# Antibody variants against a cupin domain-containing protein

The target, a cupin domain-containing protein from Gammaproteobacteria: MCSPPSRDLPAATSPHRETLLRSGCAWNGSLYLGYPLGQPQLTVQRLSLAAHERLDWQVHPMPSALYVLKGELRLETRDGAQSTRVLEGEAAGCLMNIIHRLIAGAEPVEALLFHAGVEGMPVGLGERGEMPDA

The starting antibody Fv, numbered sequentially along its heavy (H:) and light (L:) chains: VH: EVQLVESGGGLVQPGGSLRLSCAASGFTSELIIMNWVRQAPGKGLEWVGQIIVILTVVTTHYAESVKGRFTISRDDSKNSLYLQMNSLKTEDTAVYYCARESVVSDEIDYWGQGTTVTVSS VL: DIVMTQTPLSLSVTPGQPASISCKSSQSLAYDDGYMYVNWVLQKPGQSPQRLIYETSNRASGVPDRFSGSGSGTDFTLKISRVEAEDVGVYYCMQARGGITFGQGTKLEIK

The two are predicted to dock like this:
Amino acid sequence: MCSPPSRDLPAATSPHRETLLRSGCAWNGSLYLGYPLGQPQLTVQRLSLAAHERLDWQVHPMPSALYVLKGELRLETRDGAQSTRVLEGEAAGCLMNIIHRLIAGAEPVEALLFHAGVEGMPVGLGERGEMPDA
Amino acid sequence: EVQLVESGGGLVQPGGSLRLSCAASGFTSELIIMNWVRQAPGKGLEWVGQIIVILTVVTTHYAESVKGRFTISRDDSKNSLYLQMNSLKTEDTAVYYCARESVVSDEIDYWGQGTTVTVSS
Amino acid sequence: DIVMTQTPLSLSVTPGQPASISCKSSQSLAYDDGYMYVNWVLQKPGQSPQRLIYETSNRASGVPDRFSGSGSGTDFTLKISRVEAEDVGVYYCMQARGGITFGQGTKLEIK
Repeated sequence: MCSPPSRDLPAATSPHRETLLRSGCAWNGSLYLGYPLGQPQLTVQRLSLAAHERLDWQVHPMPSALYVLKGELRLETRDGAQSTRVLEGEAAGCLMNIIHRLIAGAEPVEALLFHAGVEGMPVGLGERGEMPDA
Repeated sequence: EVQLVESGGGLVQPGGSLRLSCAASGFTSELIIMNWVRQAPGKGLEWVGQIIVILTVVTTHYAESVKGRFTISRDDSKNSLYLQMNSLKTEDTAVYYCARESVVSDEIDYWGQGTTVTVSS
Repeated sequence: DIVMTQTPLSLSVTPGQPASISCKSSQSLAYDDGYMYVNWVLQKPGQSPQRLIYETSNRASGVPDRFSGSGSGTDFTLKISRVEAEDVGVYYCMQARGGITFGQGTKLEIK
């Protein structure tokens, strides 16, 4: 017969928090001018990109953030004037109402995206309208 | 099919005002980049300005030669784009085109037929 | 602003012969992803402009394969392998990254 496992759980450690992002601005310094009005609807997406793969030109009409789980992302504005890199274990404020793209570096990327939107508002817009969820 | 139709051109005196319209159809209006481009008689193409529409948010940019005199706007129905031209000069005489910019290919992928503006005394 | 300079400004070609138009930008148009965003636009007599080549070398839909684009950095070229009567018009290069700017135009005529 299977014996029930008997092991004391380790004592809970004190809560530990590390702030990875606290900002009123996107990574390029543009100010978030407010949350959209309406019934809140939060979205968290997992983004997976192969090495050098890109998520093509798009815009988020709400404040958003990202966190890189694995690899390295390059973020750039459409005019090419501004770019940044977000390394593994880092967070960044995403651009709001600014056309941009995301490009994986030399290794595959896993990232989380968080969008502070409202019901009925697409979290991403591309050339052909709302970007579909995965 | 995408269609762009300009209207509102005409004869106006220097210092006058004129409003051009661009009726747009055949694509969604949720993320749009539209441009005004002009062509003086016997001359080449010259960019005038741009409007970017993201849902209800509107951003505009202008060529230095028209900044402060021209304003691009749209109506709430999202069917029409406008170019308000104030303090017109003789060098503003041109055919004015509205043109759609592709977000993906970074080019102008559709052009209207143009409307003619003549600024002369 | 990024200045686009075309040469020649006028070109007279015997039908069936090749034509080549050069466009030079005042700044590099190469991006880190290897794409160079130069576009070519054709305006036929009495017509509005129409797209021809995008992203340096891609033909727009309906553009015959006798048209080709190439280039790198600051130097870009449009070639027509065999000019036909319907190719007459004014050819513009343009860029859309640092604001939109056009070259001066190259008028192509049949000799």

All structures and binding outcomes here come from computation, not measurement.

## H:I54T and H:V57T

How do two threonines in CDR-H2 compare with the starting design, the first reference? The variant is a poorer predicted binder. H:I54 lies against target V59 and N97, and H:V57 against N97. The new pose is uncertain, but threonine may offer too little nonpolar surface here.

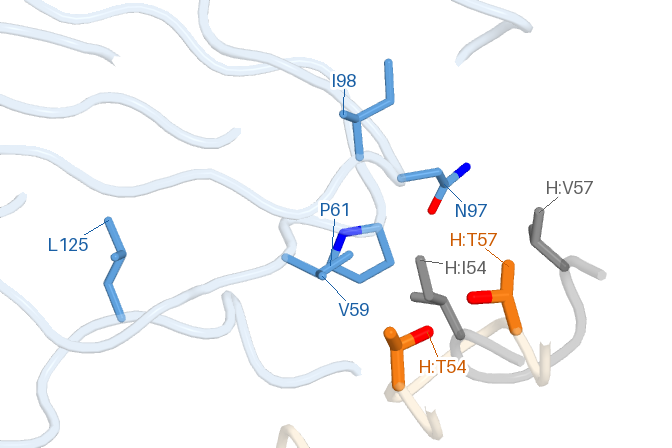
H:I54T and H:V57T, with old side chains gray, new ones orange, and target residues including V59 and N97 blue. In every panel, a dashed line is a polar contact in that particular model; the text counts only contacts that most of the models share.

## H:E30G and H:V103A

What happens when both side chains shrink? The modelled interaction gets weaker. In the reference, H:E30 touches target L125, while H:V103 meets W57 and forms backbone hydrogen bonds to R78 and E127. Lost packing is a plausible cause, though no reliable structure confirms it.

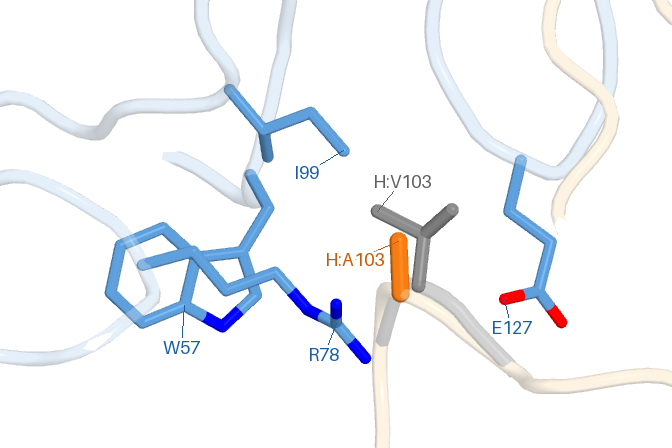
H:V103A beside target W57, R78 and E127.

## H:L55I and H:V103W

Does a leucine isomer paired with a bulky ring matter? Predicted binding is about the same, and the reference stays. H:I55 trades target M121 for N97. H:W103 keeps the backbone bonds and exchanges target W57 for neighbors including Q58 and I99. The pose shifts, and gains may offset losses.

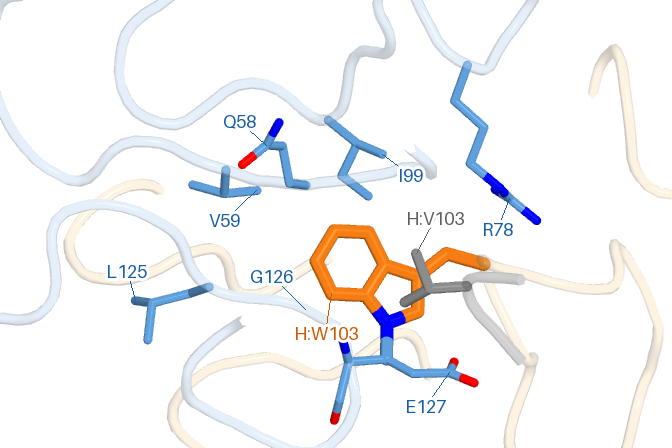
H:V103W among target Q58, R78, I99 and E127.

## L:D32S

What does serine do in place of this CDR-L1 aspartate? The predicted effect is positive, making this the reference. A salt bridge to target R74 gives way to a hydrogen bond with E76, and L:Y31 gains contact with target R78 and R101. A neutral hydroxyl may suit the acidic E76 better than another carboxylate.

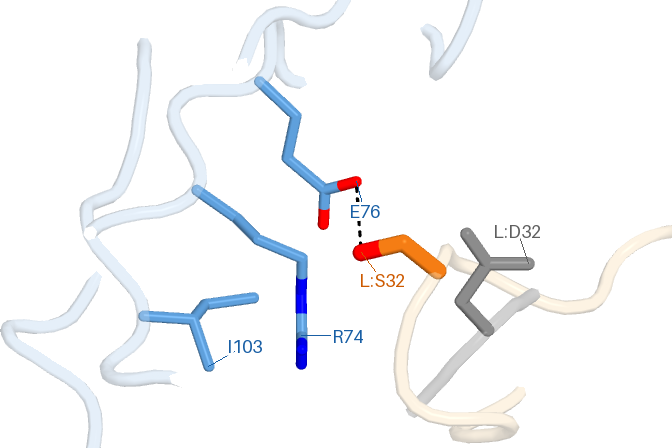
L:D32S beside target R74 and E76.

## H:V103E and L:R97K

How does glutamate in CDR-H3 fare with lysine in CDR-L3? The pair is predicted to bind far worse and cannot be placed reliably. H:V103 sits against target W57 and I99, where burying a charge is probably costly. Lysine might also lose L:R97's hydrogen bond to the target D79 backbone.

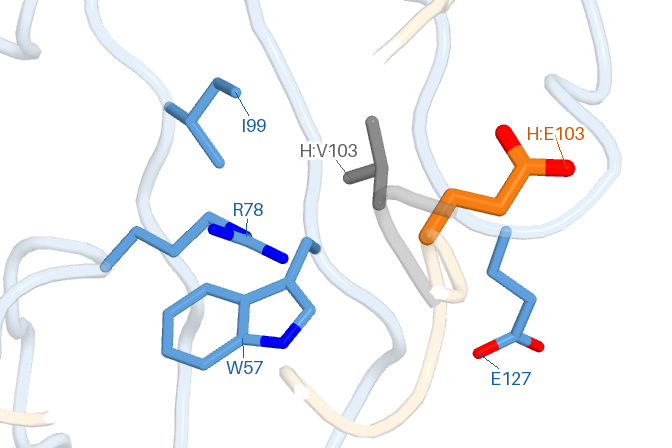
H:V103E near target W57, I99 and E127.

## L:R97L

What if this arginine alone becomes leucine? The modelled interaction is essentially unchanged, so arginine stays. Leucine loses the hydrogen bond but still rests against target D79, suggesting that the bond is dispensable.

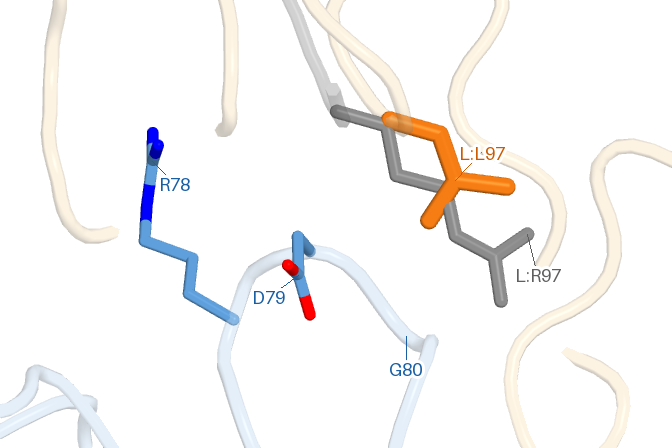
L:R97L beside target R78, D79 and G80.

## L:A96N

Does an amide at the neighboring position make a difference? The predicted effect is neutral, and alanine remains. Both residues only graze target R78. The salt bridge from H:D106 to R78 disappears without evident cost.

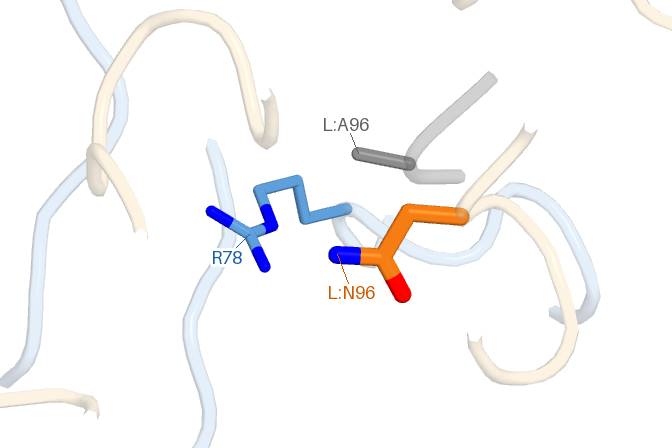
L:A96N near target R78.

## L:Y31D and L:R97I

What follows from aspartate in CDR-L1 plus isoleucine in CDR-L3? This variant is predicted to bind worse. The reference's L:Y31 contacts target W57, E76, R78, G80 and R101, and both original residues hydrogen-bond to the target backbone. With the new arrangement unresolved, neither replacement can be singled out.

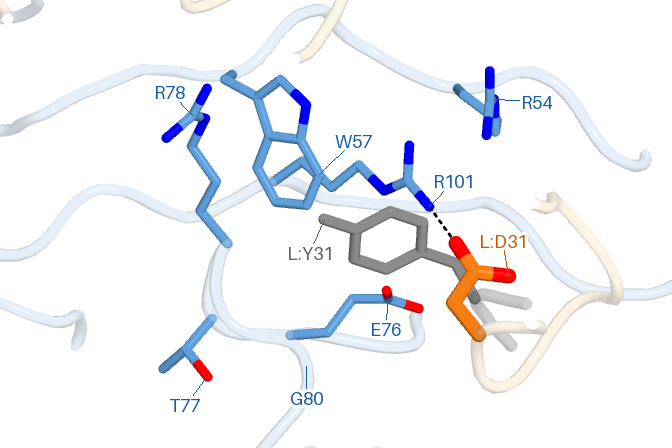
L:Y31D among target W57, E76, R78 and R101.

## L:D33I

How does exchanging this acid for a hydrophobe turn out? The modelled interaction gets much weaker, with no dependable pose. L:D33 forms a salt bridge with target R101 and touches target I103. Isoleucine cannot pair with arginine, which likely explains the drop.

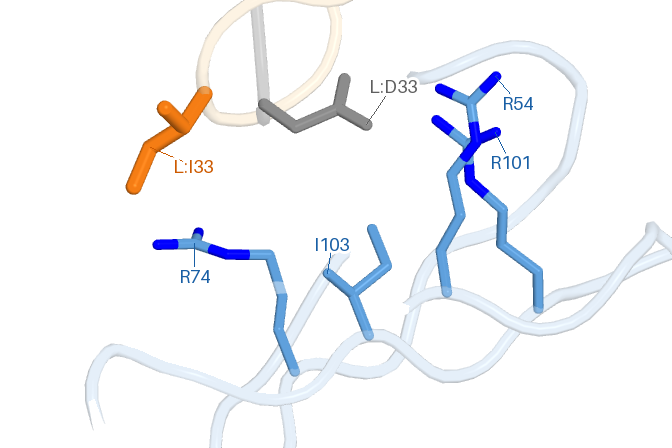
L:D33I near target R54, R101 and I103.

## L:R97H

What does histidine do at this CDR-L3 position? Predicted binding hardly moves, and the reference stands. Like leucine, histidine keeps contact with target D79 without the hydrogen bond, again suggesting a tolerant position.

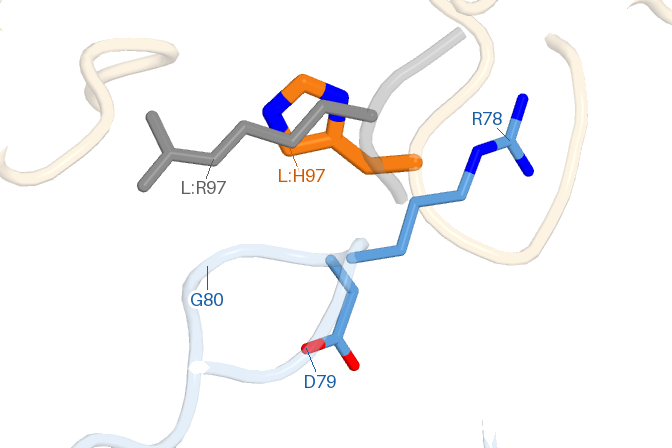
L:R97H beside target D79 and G80.

## H:I54L and H:E101D

What comes of two conservative replacements? The predicted effect is strongly negative. H:I54 fits against target V59 and N97, and H:E101 forms a salt bridge with target R78. Altered branching or a shorter acid could spoil these contacts, but the model is too uncertain to tell.

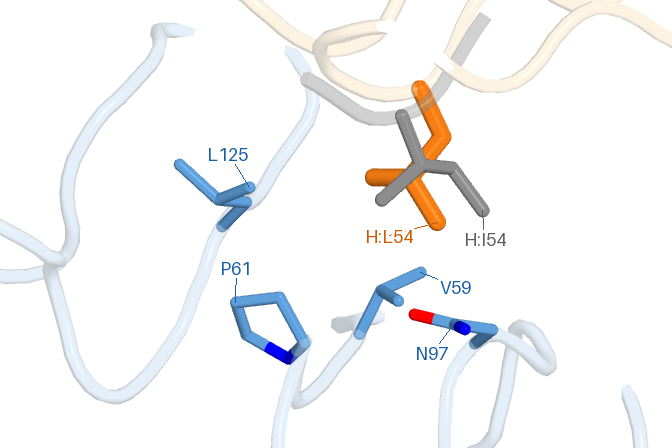
H:I54L near target V59 and N97.

## H:V103A and L:Y31D

How do these previously seen replacements behave together? The variant is a far poorer predicted binder, and its placement is unclear. Both original residues touch target W57, so shrinking them together may remove too much packing around that ring.

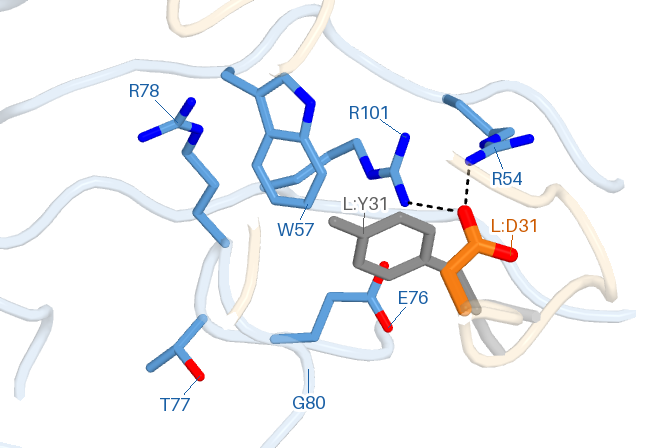
L:Y31D beside target W57, R78 and R101.

## H:E30R

What does reversing a charge in CDR-H1 do? The modelled interaction gets much stronger, and this becomes the reference. Glutamate only skims the target near E130, whereas arginine makes a salt bridge and a backbone hydrogen bond with it. H:T28 and H:S29 also gain hydrogen bonds to the target backbone. Turning repulsion into attraction plausibly draws the loop in.

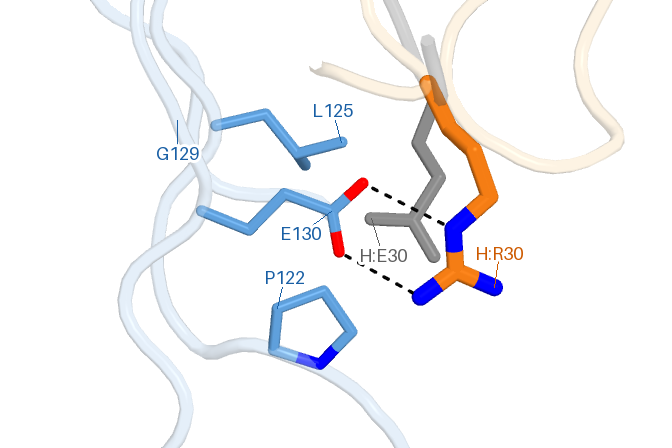
H:E30R near target L125, G129 and E130.

## H:V103I and L:Y31D

What if L:Y31D comes with isoleucine at H:103? The variant is predicted to bind better, and both replacements carry forward. H:I103 keeps contact with target W57 and R78 and adds packing against I99 and E127. L:D31 exchanges the ring's contacts for a salt bridge with target R101. This comparison alone cannot apportion the gain.

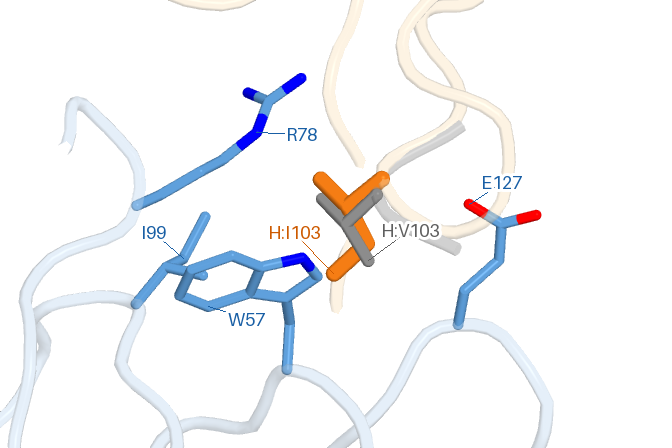
H:V103I among target W57, R78, I99 and E127.

## L:D31Y

Does restoring tyrosine change anything? Predicted binding stays level, so the reference keeps aspartate. Tyrosine gives up the bridge to target R101 and touches W57. Since either residue serves here, the preceding gain probably comes from H:V103I.

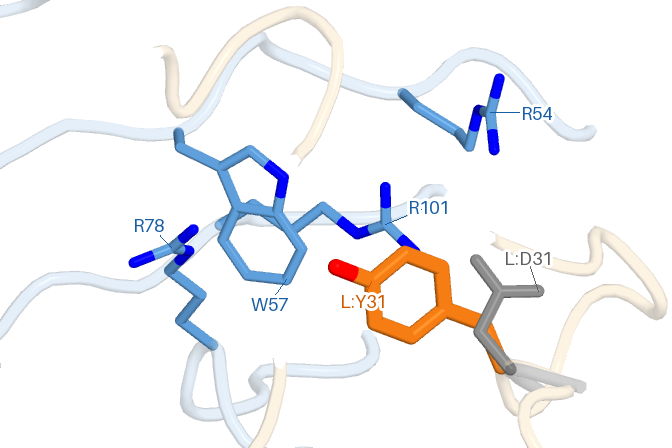
L:D31Y near target W57 and R101.

## H:D106M and L:D31Y

And if tyrosine returns alongside methionine in CDR-H3? This is a better predicted binder and becomes the reference. H:M106 replaces a salt bridge to target R78 with packing against W57 and R78. L:Y31 settles on the same patch and hydrogen-bonds to the R78 backbone. Tyrosine alone is neutral, so methionine appears to make the difference, perhaps in cooperation with the ring.

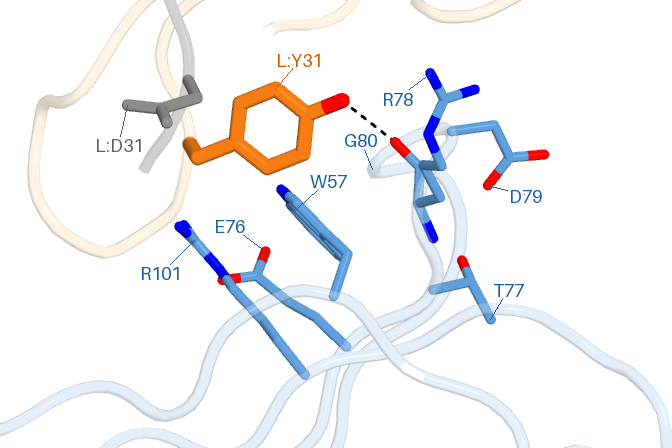
L:D31Y among target W57, R78, D79, G80 and R101.

## H:L31I and H:M106L

What results from swapping two hydrophobes for similar ones? The predicted effect is negative. H:I31 trades target G126 for I99, while H:L106 still meets W57 and R78. H:R30 loses its salt bridge to target E130, possibly because its neighbor's branching changes, though neither replacement is tested alone.

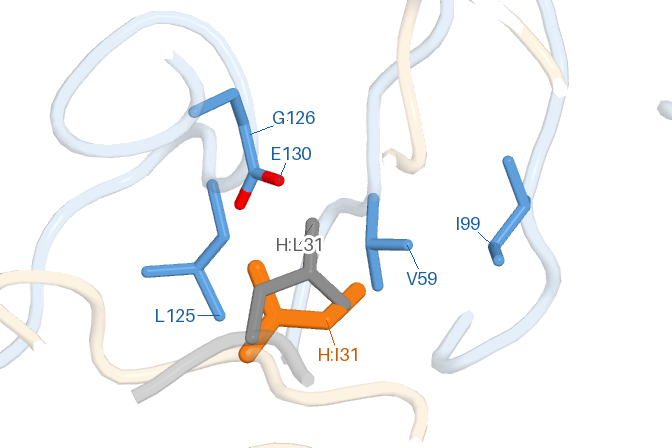
H:L31I near target V59, I99, L125 and E130.

## What the target wants from a binder

The best design combines H:E30R, H:V103I, H:D106M and L:D32S. It is predicted to bind far better than the start, with a confidently modelled interface.

Its sequence: VH: EVQLVESGGGLVQPGGSLRLSCAASGFTSRLIIMNWVRQAPGKGLEWVGQIIVILTVVTTHYAESVKGRFTISRDDSKNSLYLQMNSLKTEDTAVYYCARESIVSMEIDYWGQGTTVTVSS VL: DIVMTQTPLSLSVTPGQPASISCKSSQSLAYSDGYMYVNWVLQKPGQSPQRLIYETSNRASGVPDRFSGSGSGTDFTLKISRVEAEDVGVYYCMQARGGITFGQGTKLEIK

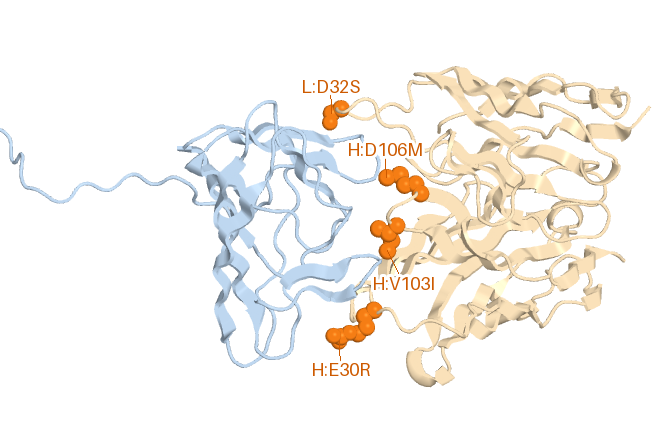
The final complex, with the target pale blue, the binder pale orange and side chains that differ from the start as orange spheres.

The predictions favor nonpolar side chains around target W57, R78 and I99: isoleucine at H:103 and methionine at H:106, with CDR-H3 backbone hydrogen bonds to R78 and E127. H:L31, H:I54 and H:L55 cover a second nonpolar patch around target V59, P61 and L125.

They also favor complementary charges: H:R30 with target E130, H:E101 with R78, and L:D33 with R54 and R101. Not every salt bridge is worth keeping, since neutral residues are preferred to aspartate at L:32 and H:106. L:97 tolerates leucine or histidine, and L:31 accepts tyrosine or aspartate when H:103 is isoleucine.

The clearest things to avoid are an acid at H:30 and a hydrophobe in place of L:D33. Paired replacements give less direct warnings against alanine or glutamate at H:103, threonines at H:54 and H:57, and even conservative changes to H:L31, H:I54, H:E101 and H:M106.